# A helical minibinder against a Mucilaginibacter DUF302 protein

The starting design was an 87-residue minibinder that laid two helices against a DUF302 domain-containing protein from Mucilaginibacter. All structures and binding effects described here were computed, and however plausible they look, none was measured.

Target sequence: MKAKGVIVKPIKFAPKDAIKLLEKFFRQNGITIYARIDQQAEAANNGTKINPLVFLLFGNPAKGGQVMVENALAALDLPLKVIAWQDEKLNNYIAFNDINYLASRYSLSNCAAQLIDIGAVILKILK

Starting binder sequence: GPEINPGLSTPELERMNKRAVDYTEDQSKIINGFEAQIDEIRDSDAIDEEEKERRIRELEEKIEKLEAKIDKALDYIHQILQLLMAR

The predicted pose of the binder on its target:
Amino acid sequence: MKAKGVIVKPIKFAPKDAIKLLEKFFRQNGITIYARIDQQAEAANNGTKINPLVFLLFGNPAKGGQVMVENALAALDLPLKVIAWQDEKLNNYIAFNDINYLASRYSLSNCAAQLIDIGAVILKILK
Amino acid sequence: GPEINPGLSTPELERMNKRAVDYTEDQSKIINGFEAQIDEIRDSDAIDEEEKERRIRELEEKIEKLEAKIDKALDYIHQILQLLMAR
Repeated sequence: MKAKGVIVKPIKFAPKDAIKLLEKFFRQNGITIYARIDQQAEAANNGTKINPLVFLLFGNPAKGGQVMVENALAALDLPLKVIAWQDEKLNNYIAFNDINYLASRYSLSNCAAQLIDIGAVILKILK
Repeated sequence: GPEINPGLSTPELERMNKRAVDYTEDQSKIINGFEAQIDEIRDSDAIDEEEKERRIRELEEKIEKLEAKIDKALDYIHQILQLLMAR
């Protein structure tokens, strides 16, 4: 499964568990959790059956604010977000925006991009 | 969960983490099996709605118990990761 500018990696954790673990680590490290959406539950409540998919919206407001001062359009992709989802074969994945994609899309300086570059941490937690 | 000795070596902590992660994966596979049974019951034309509801509730209770065990394992994994990342 591919999408331009999206990092996708296999993980051992079921989607709910991956997101719970990320939340524990983020809260301890001063990262704000803005929203958690169980998309499978939302779809089911509206008559559509999908495989597990959990969305998490998170970030550091001070760092995100600095990026938005540089380019307000970056707010279309901030705060940061990830999804954890399960395919039809029951394989689990984590996906999030590639920092190089975001930096190119919004013409961010290297300094601004580094403020929101959390992909390596996510993969270390979920490896 | 159990207190983790912060003096354990990095390889020991890594082995503990791998075992805990494997445990959560194993319990998740069991949950997947129960969820598949729930789907099969919902799709059945041979089971009346009252009996469907009863069987599904039983399976959901089993799932809830396993999810609680996984949650404890996630707390344990979080503690291990805190120690590993501090090094």

Binder helix 2 ran along the target helix spanning Lys16 to Asn29. Its Leu74, Ile77, Leu81 and Met85 formed a nonpolar stripe over the target's Phe13, Leu21, Phe25 and Ile125. Alongside, the binder's Asp71 and Asp75 formed salt bridges with the target's Lys20 and Lys24, while His78 and Gln82 hydrogen bonded to the target's Gln28.

On binder helix 1, Val21, Asp22 and Glu25 gathered around the target loop carrying Lys12 and Phe13. Further along, Ser28 hydrogen bonded to the target's Asp17, Asn32 rested on the target's Leu90, and Asp39 paired with the target's Lys49.

Each step made substitutions in the best design so far, called the parent.

## 1. I70E/M85L

I70E/M85L seemed to diminish predicted affinity sharply, and the starting design remained the parent. On helix 2, Ile70 had grazed the target's Asp17, while Met85 had lain against the target's Phe25 and Lys124. The variant could not be placed on the target with confidence. Glutamate may have been repelled by Asp17, or branched leucine may have fitted less well than flexible methionine, but the two effects could not be separated.

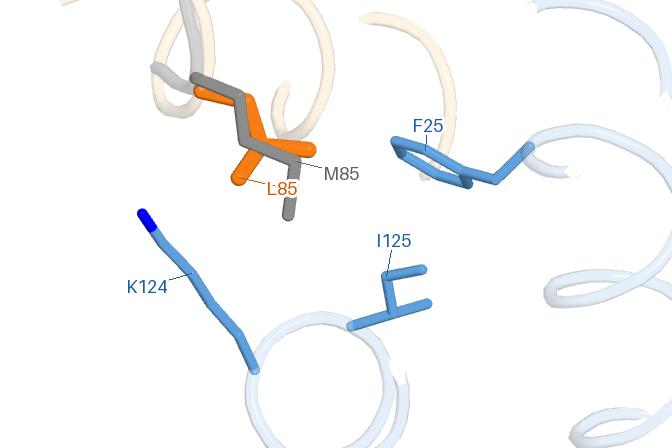
M85L beside the target's Phe25, Lys124 and Ile125, with the old side chain in gray, the new one in orange and target residues in blue. Only one of the repeated predictions is pictured each time, with dashes for its possible hydrogen bonds; the description keeps to bonds found in a majority of the models.

## 2. A36I

The A36I variant was expected to bind much less tightly than the parent, and was dropped. Ala36, on helix 1, had made no lasting contact with the target, yet isoleucine there left no reliable bound pose. The contacts did not explain this. One possibility is that the larger, β-branched side chain disturbed the binder's own helices.

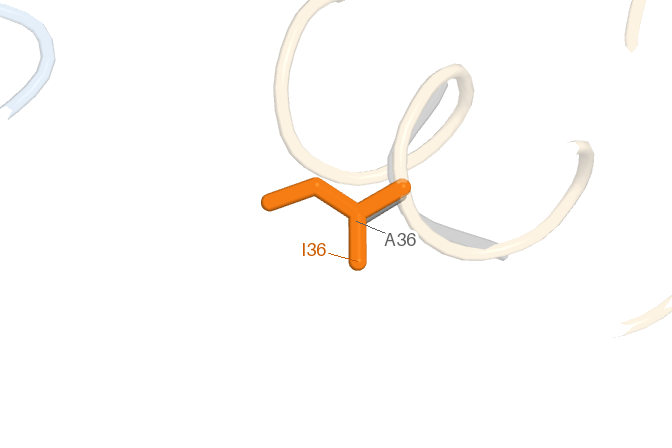
A36I laid onto the parent's pose, with no target residue close enough to be drawn.

## 3. M85F

Carrying M85F, the binder was predicted to be about as strong as the parent, so methionine stayed. Phenylalanine preserved the packing against the target's Phe25 and Lys124 and also reached Ile125. This end of the nonpolar patch apparently had room for an aromatic ring, although the added contact brought no clear benefit.

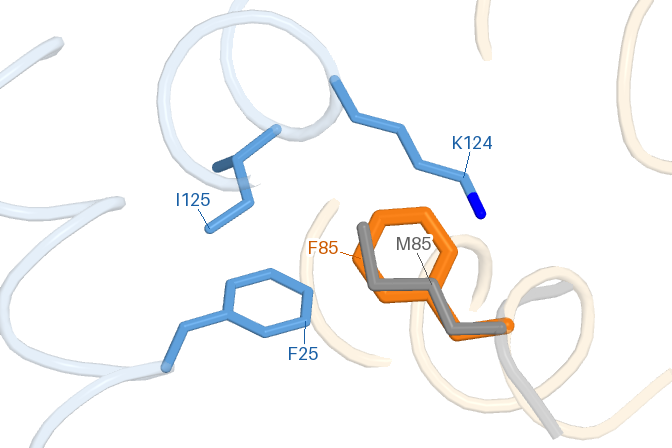
M85F with the target's Phe25, Lys124 and Ile125.

## 4. E25W

E25W appeared to cut modelled affinity severely and was discarded. Glu25, on helix 1, had leaned against the target's Lys12, placing a negative charge near the lysine's positive one. With tryptophan, no dependable complex emerged. Losing the favorable charge and forcing a bulky ring against the target loop were both plausible causes.

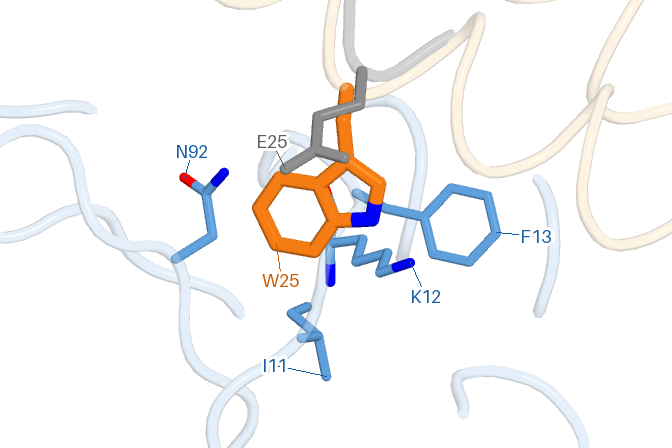
E25W laid onto the parent's pose, near the target's Ile11, Lys12, Phe13 and Asn92.

## 5. K18R

The K18R variant was expected to bind about as well as the parent, and was not kept. Lys18, on helix 1, had sat close to the like charge of the target's Lys12. Arginine, also positive, made no persistent target contact. The close approach was gone without any evident gain, suggesting that the repulsion had cost little.

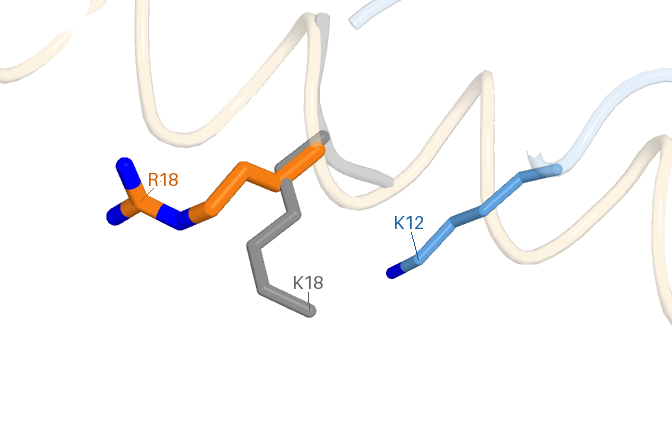
K18R and the target's Lys12.

## 6. L74F

With L74F, the binder was predicted to be far weaker than the parent, which stayed in place. Leu74, on helix 2, had nestled among the target's Phe13, Asp17 and Lys20. Phenylalanine is also hydrophobic, but it left the binding pose uncertain. The site probably selected for shape, and a broad, rigid ring may not have fitted where leucine did.

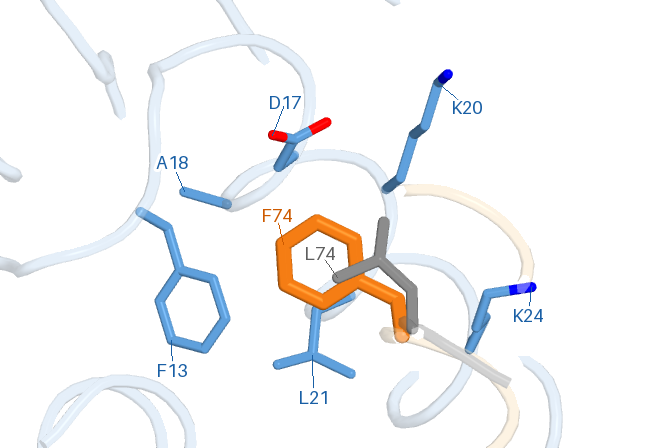
L74F laid onto the parent's pose, among target residues including Phe13, Asp17, Lys20 and Leu21.

## 7. E67S

E67S seemed to leave computed affinity intact and was not carried forward. Glu67, on helix 2, had only brushed the target's Lys16, and the shorter, neutral serine had no steady partner on the target. Opposite charges that meet loosely at a solvent-exposed rim often contribute little, which would fit this result.

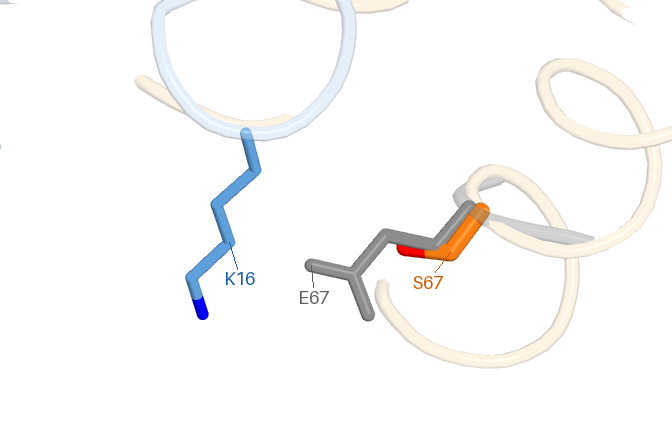
E67S and the target's Lys16.

## 8. L74K

The L74K variant was predicted to bind far less tightly than the parent and was set aside. Leucine's packing against the target's Phe13, Asp17 and Lys20 gave way to a complex with no trustworthy arrangement. Although Asp17 offered a possible partner, lysine would have brought a positive charge near the target's Lys20 and Lys24 while giving up leucine's compact nonpolar shape. As with phenylalanine, poor fit was a likely contributor.

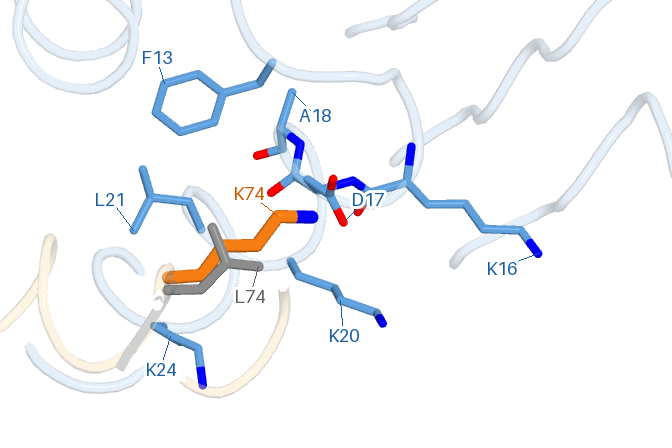
L74K laid onto the parent's pose, among target residues including Phe13, Asp17, Lys20 and Lys24.

## 9. H78N

Carrying H78N, the binder was predicted to be stronger than the parent, and it became the new parent. His78, on helix 2, had packed against the target's Lys24 and Phe25 and hydrogen bonded to Gln28. Asparagine retained the Lys24 contact and the hydrogen bond but no longer touched Phe25.

Its neighbors adjusted as well. The binder's Leu74 gained packing on the target's Lys24, and Leu81 on the target's Leu21. The binder's Asp71 switched its salt bridge from Lys20 to Lys24 and no longer lay close to the like-charged Asp17 of the target. The smaller amide may have let helix 2 settle more snugly while still satisfying Gln28.

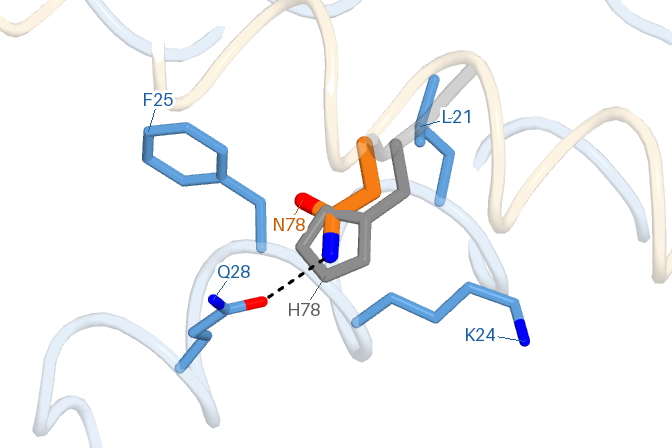
H78N with the target's Leu21, Lys24, Phe25 and Gln28.

## 10. E25M/L74H

E25M/L74H seemed to lower predicted affinity greatly, so the H78N design remained the parent. Glu25 had rested on the target's Lys12, and Leu74 on its Phe13, Asp17, Lys20 and Lys24. The variant had no convincing pose. Methionine removed an acid from beside a lysine, and histidine put a polar ring in leucine's place. Both positions had been sensitive in earlier steps, so either substitution or both could have been responsible.

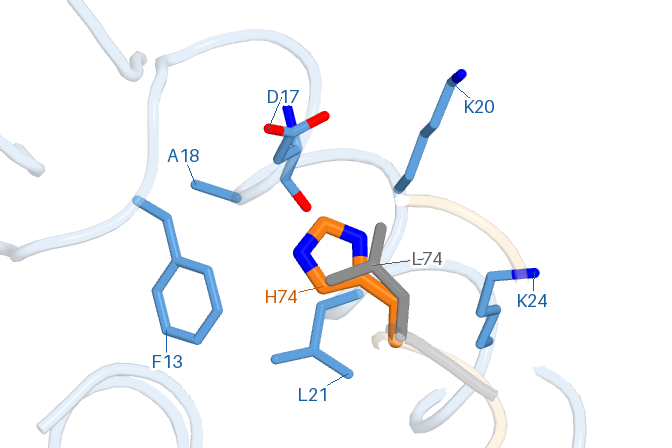
L74H laid onto the parent's pose, among target residues including Phe13, Asp17, Lys20 and Lys24.

## 11. T24V/E35Q

The T24V/E35Q variant was expected to bind much as the parent did, and neither substitution was kept. Both lay on helix 1. Thr24 had made only glancing contact with the target's Phe13, whereas valine, similar in shape but nonpolar, packed against Phe13 and Asp17. Position 35 stayed clear of the target as either glutamate or glutamine. The added packing did not translate into a better result for the pair.

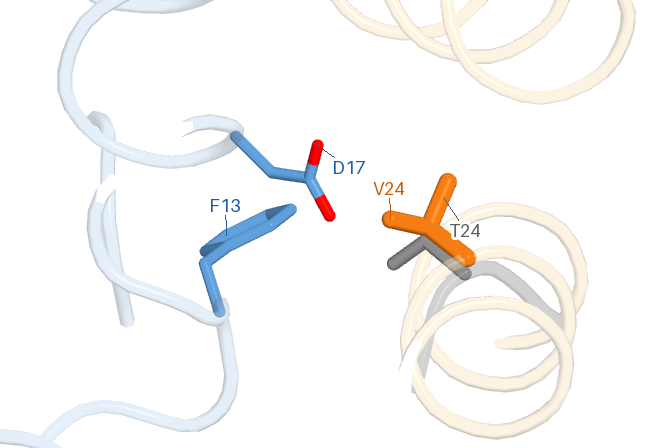
T24V with the target's Phe13 and Asp17.

## 12. N17R/N32H

With N17R/N32H, the binder was predicted to be stronger than the parent, and both helix 1 substitutions were carried forward. Asn17 had had no regular target contact, but the longer arginine reached the backbone of the target's Lys127 and formed a hydrogen bond. His32 lay against Leu90, on a target strand, as Asn32 had.

Arginine's reach and hydrogen-bond donors suit an exposed backbone, and histidine's ring may have covered the leucine better. Neither substitution was tried alone, so the gain could only be assigned to the pair.

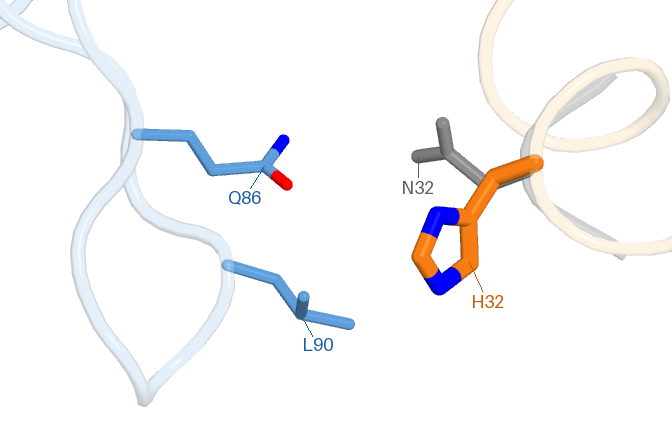
N32H with the target's Gln86 and Leu90.

## 13. L74I

L74I appeared to reduce modelled affinity drastically, leaving the parent unchanged. Leu74 had again been seated against the target's Phe13, Asp17, Lys20 and Lys24, and with isoleucine no pose could be assigned reliably. Isoleucine matches leucine in size and hydrophobicity but branches closer to the backbone. Together with the phenylalanine and lysine results, this suggested that the site depended on leucine's particular shape.

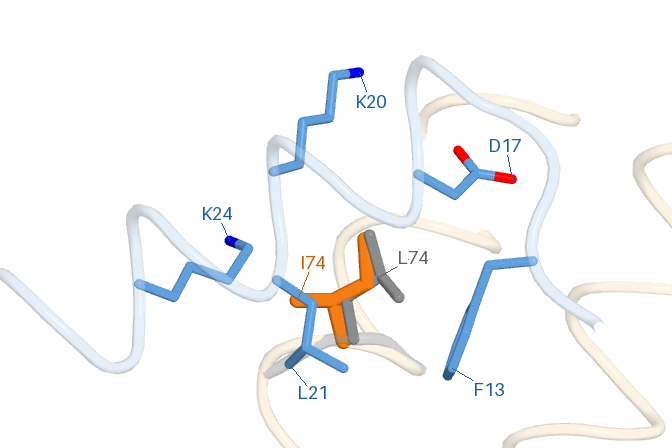
L74I laid onto the parent's pose, with the target's Phe13, Asp17, Lys20, Leu21 and Lys24.

## 14. M85F

The M85F variant, now made in the updated parent, was expected to bind about equally well, and methionine was retained. Phenylalanine added the target's Val121 and Ile125 to the existing contacts with Phe25 and Lys124. Elsewhere, the binder's Arg17 gained packing on the target's Lys127. As in step 3, broader contact brought no clear advantage, perhaps because methionine already covered the useful part of the patch.

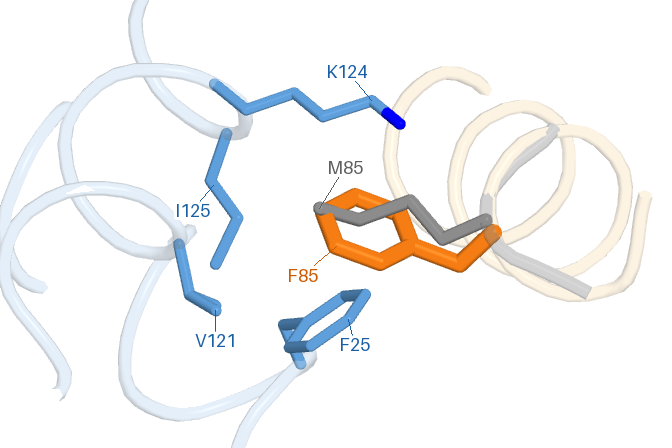
M85F with the target's Phe25, Val121, Lys124 and Ile125.

## 15. F34Y

Carrying F34Y, the binder was no different from the parent in predicted strength, and the substitution was not adopted. Position 34, on helix 1, did not engage the target with either ring. The added hydroxyl was apparently tolerated but found no partner across the interface.

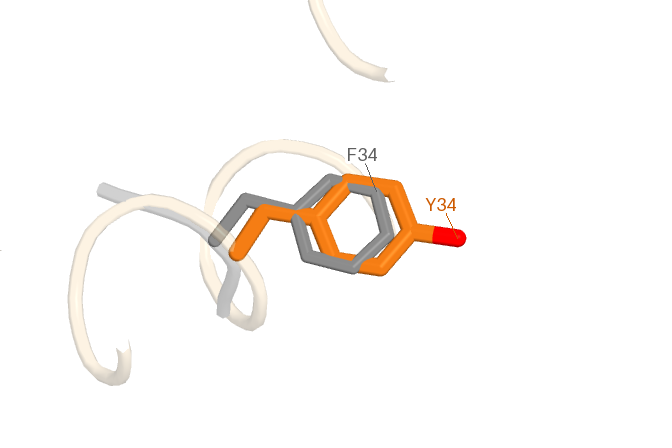
F34Y, with no target residue close enough to be drawn.

## 16. F34Y/E58P

F34Y/E58P seemed to leave predicted affinity about where it was, and the parent stood. Neither position had a steady target contact before or after, although the salt bridge between the binder's Asp39 and the target's Lys49 disappeared. Proline lacks a backbone hydrogen-bond donor and can distort a helix, so at position 58 in helix 2 it may have shifted this end of the binder. The lost salt bridge appeared to be dispensable.

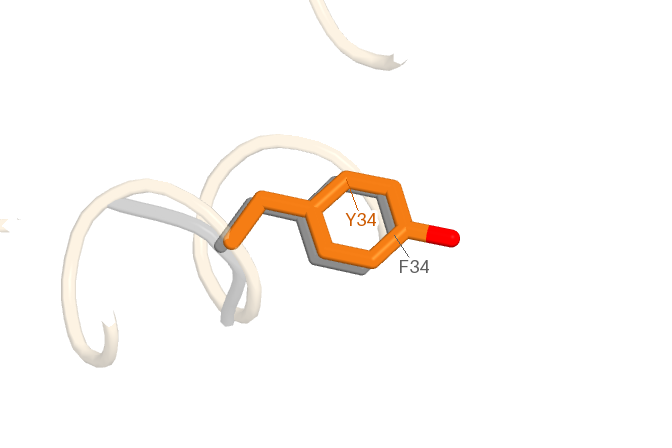
F34Y from the F34Y/E58P variant, with no target residue near enough to be shown.

## The resulting design

The best design overall came from step 12 and carried N17R/N32H/H78N. It was predicted to bind better than the starting design, with a confidently modelled interface.

Final binder sequence: GPEINPGLSTPELERMRKRAVDYTEDQSKIIHGFEAQIDEIRDSDAIDEEEKERRIRELEEKIEKLEAKIDKALDYINQILQLLMAR

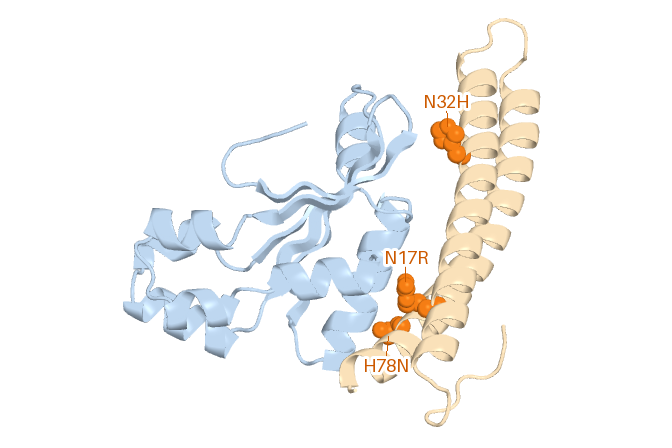
The whole final complex, with the target in pale blue, the binder in pale orange and the side chains that differ from the start as orange spheres.

## What the target wants from a binder

The predictions favored a closely fitted nonpolar stripe of binder Leu74, Ile77, Leu81 and Met85 over the target's Phe13, Leu21, Phe25 and Ile125. Position 74 needed leucine above every alternative tried, while position 85 accepted methionine or phenylalanine. At position 78, a small amide that kept the hydrogen bond to the target's Gln28 was preferred to histidine.

Around that stripe, the best model placed binder acids against target lysines, with Asp22 and Glu25 at Lys12, and Asp71 and Asp75 at Lys24. Of these, only Glu25 was varied. Ser28 and Gln82 supplied hydrogen bonds, and Arg17 and His32 were favored together, reaching the target's Lys127 backbone and Leu90.

The predictions argued against phenylalanine, lysine or isoleucine at binder position 74, tryptophan at 25, isoleucine at 36, and the pairs I70E/M85L and E25M/L74H. Extra packing at 24 or 85 and changes at peripheral positions such as 18, 34 and 67 offered little.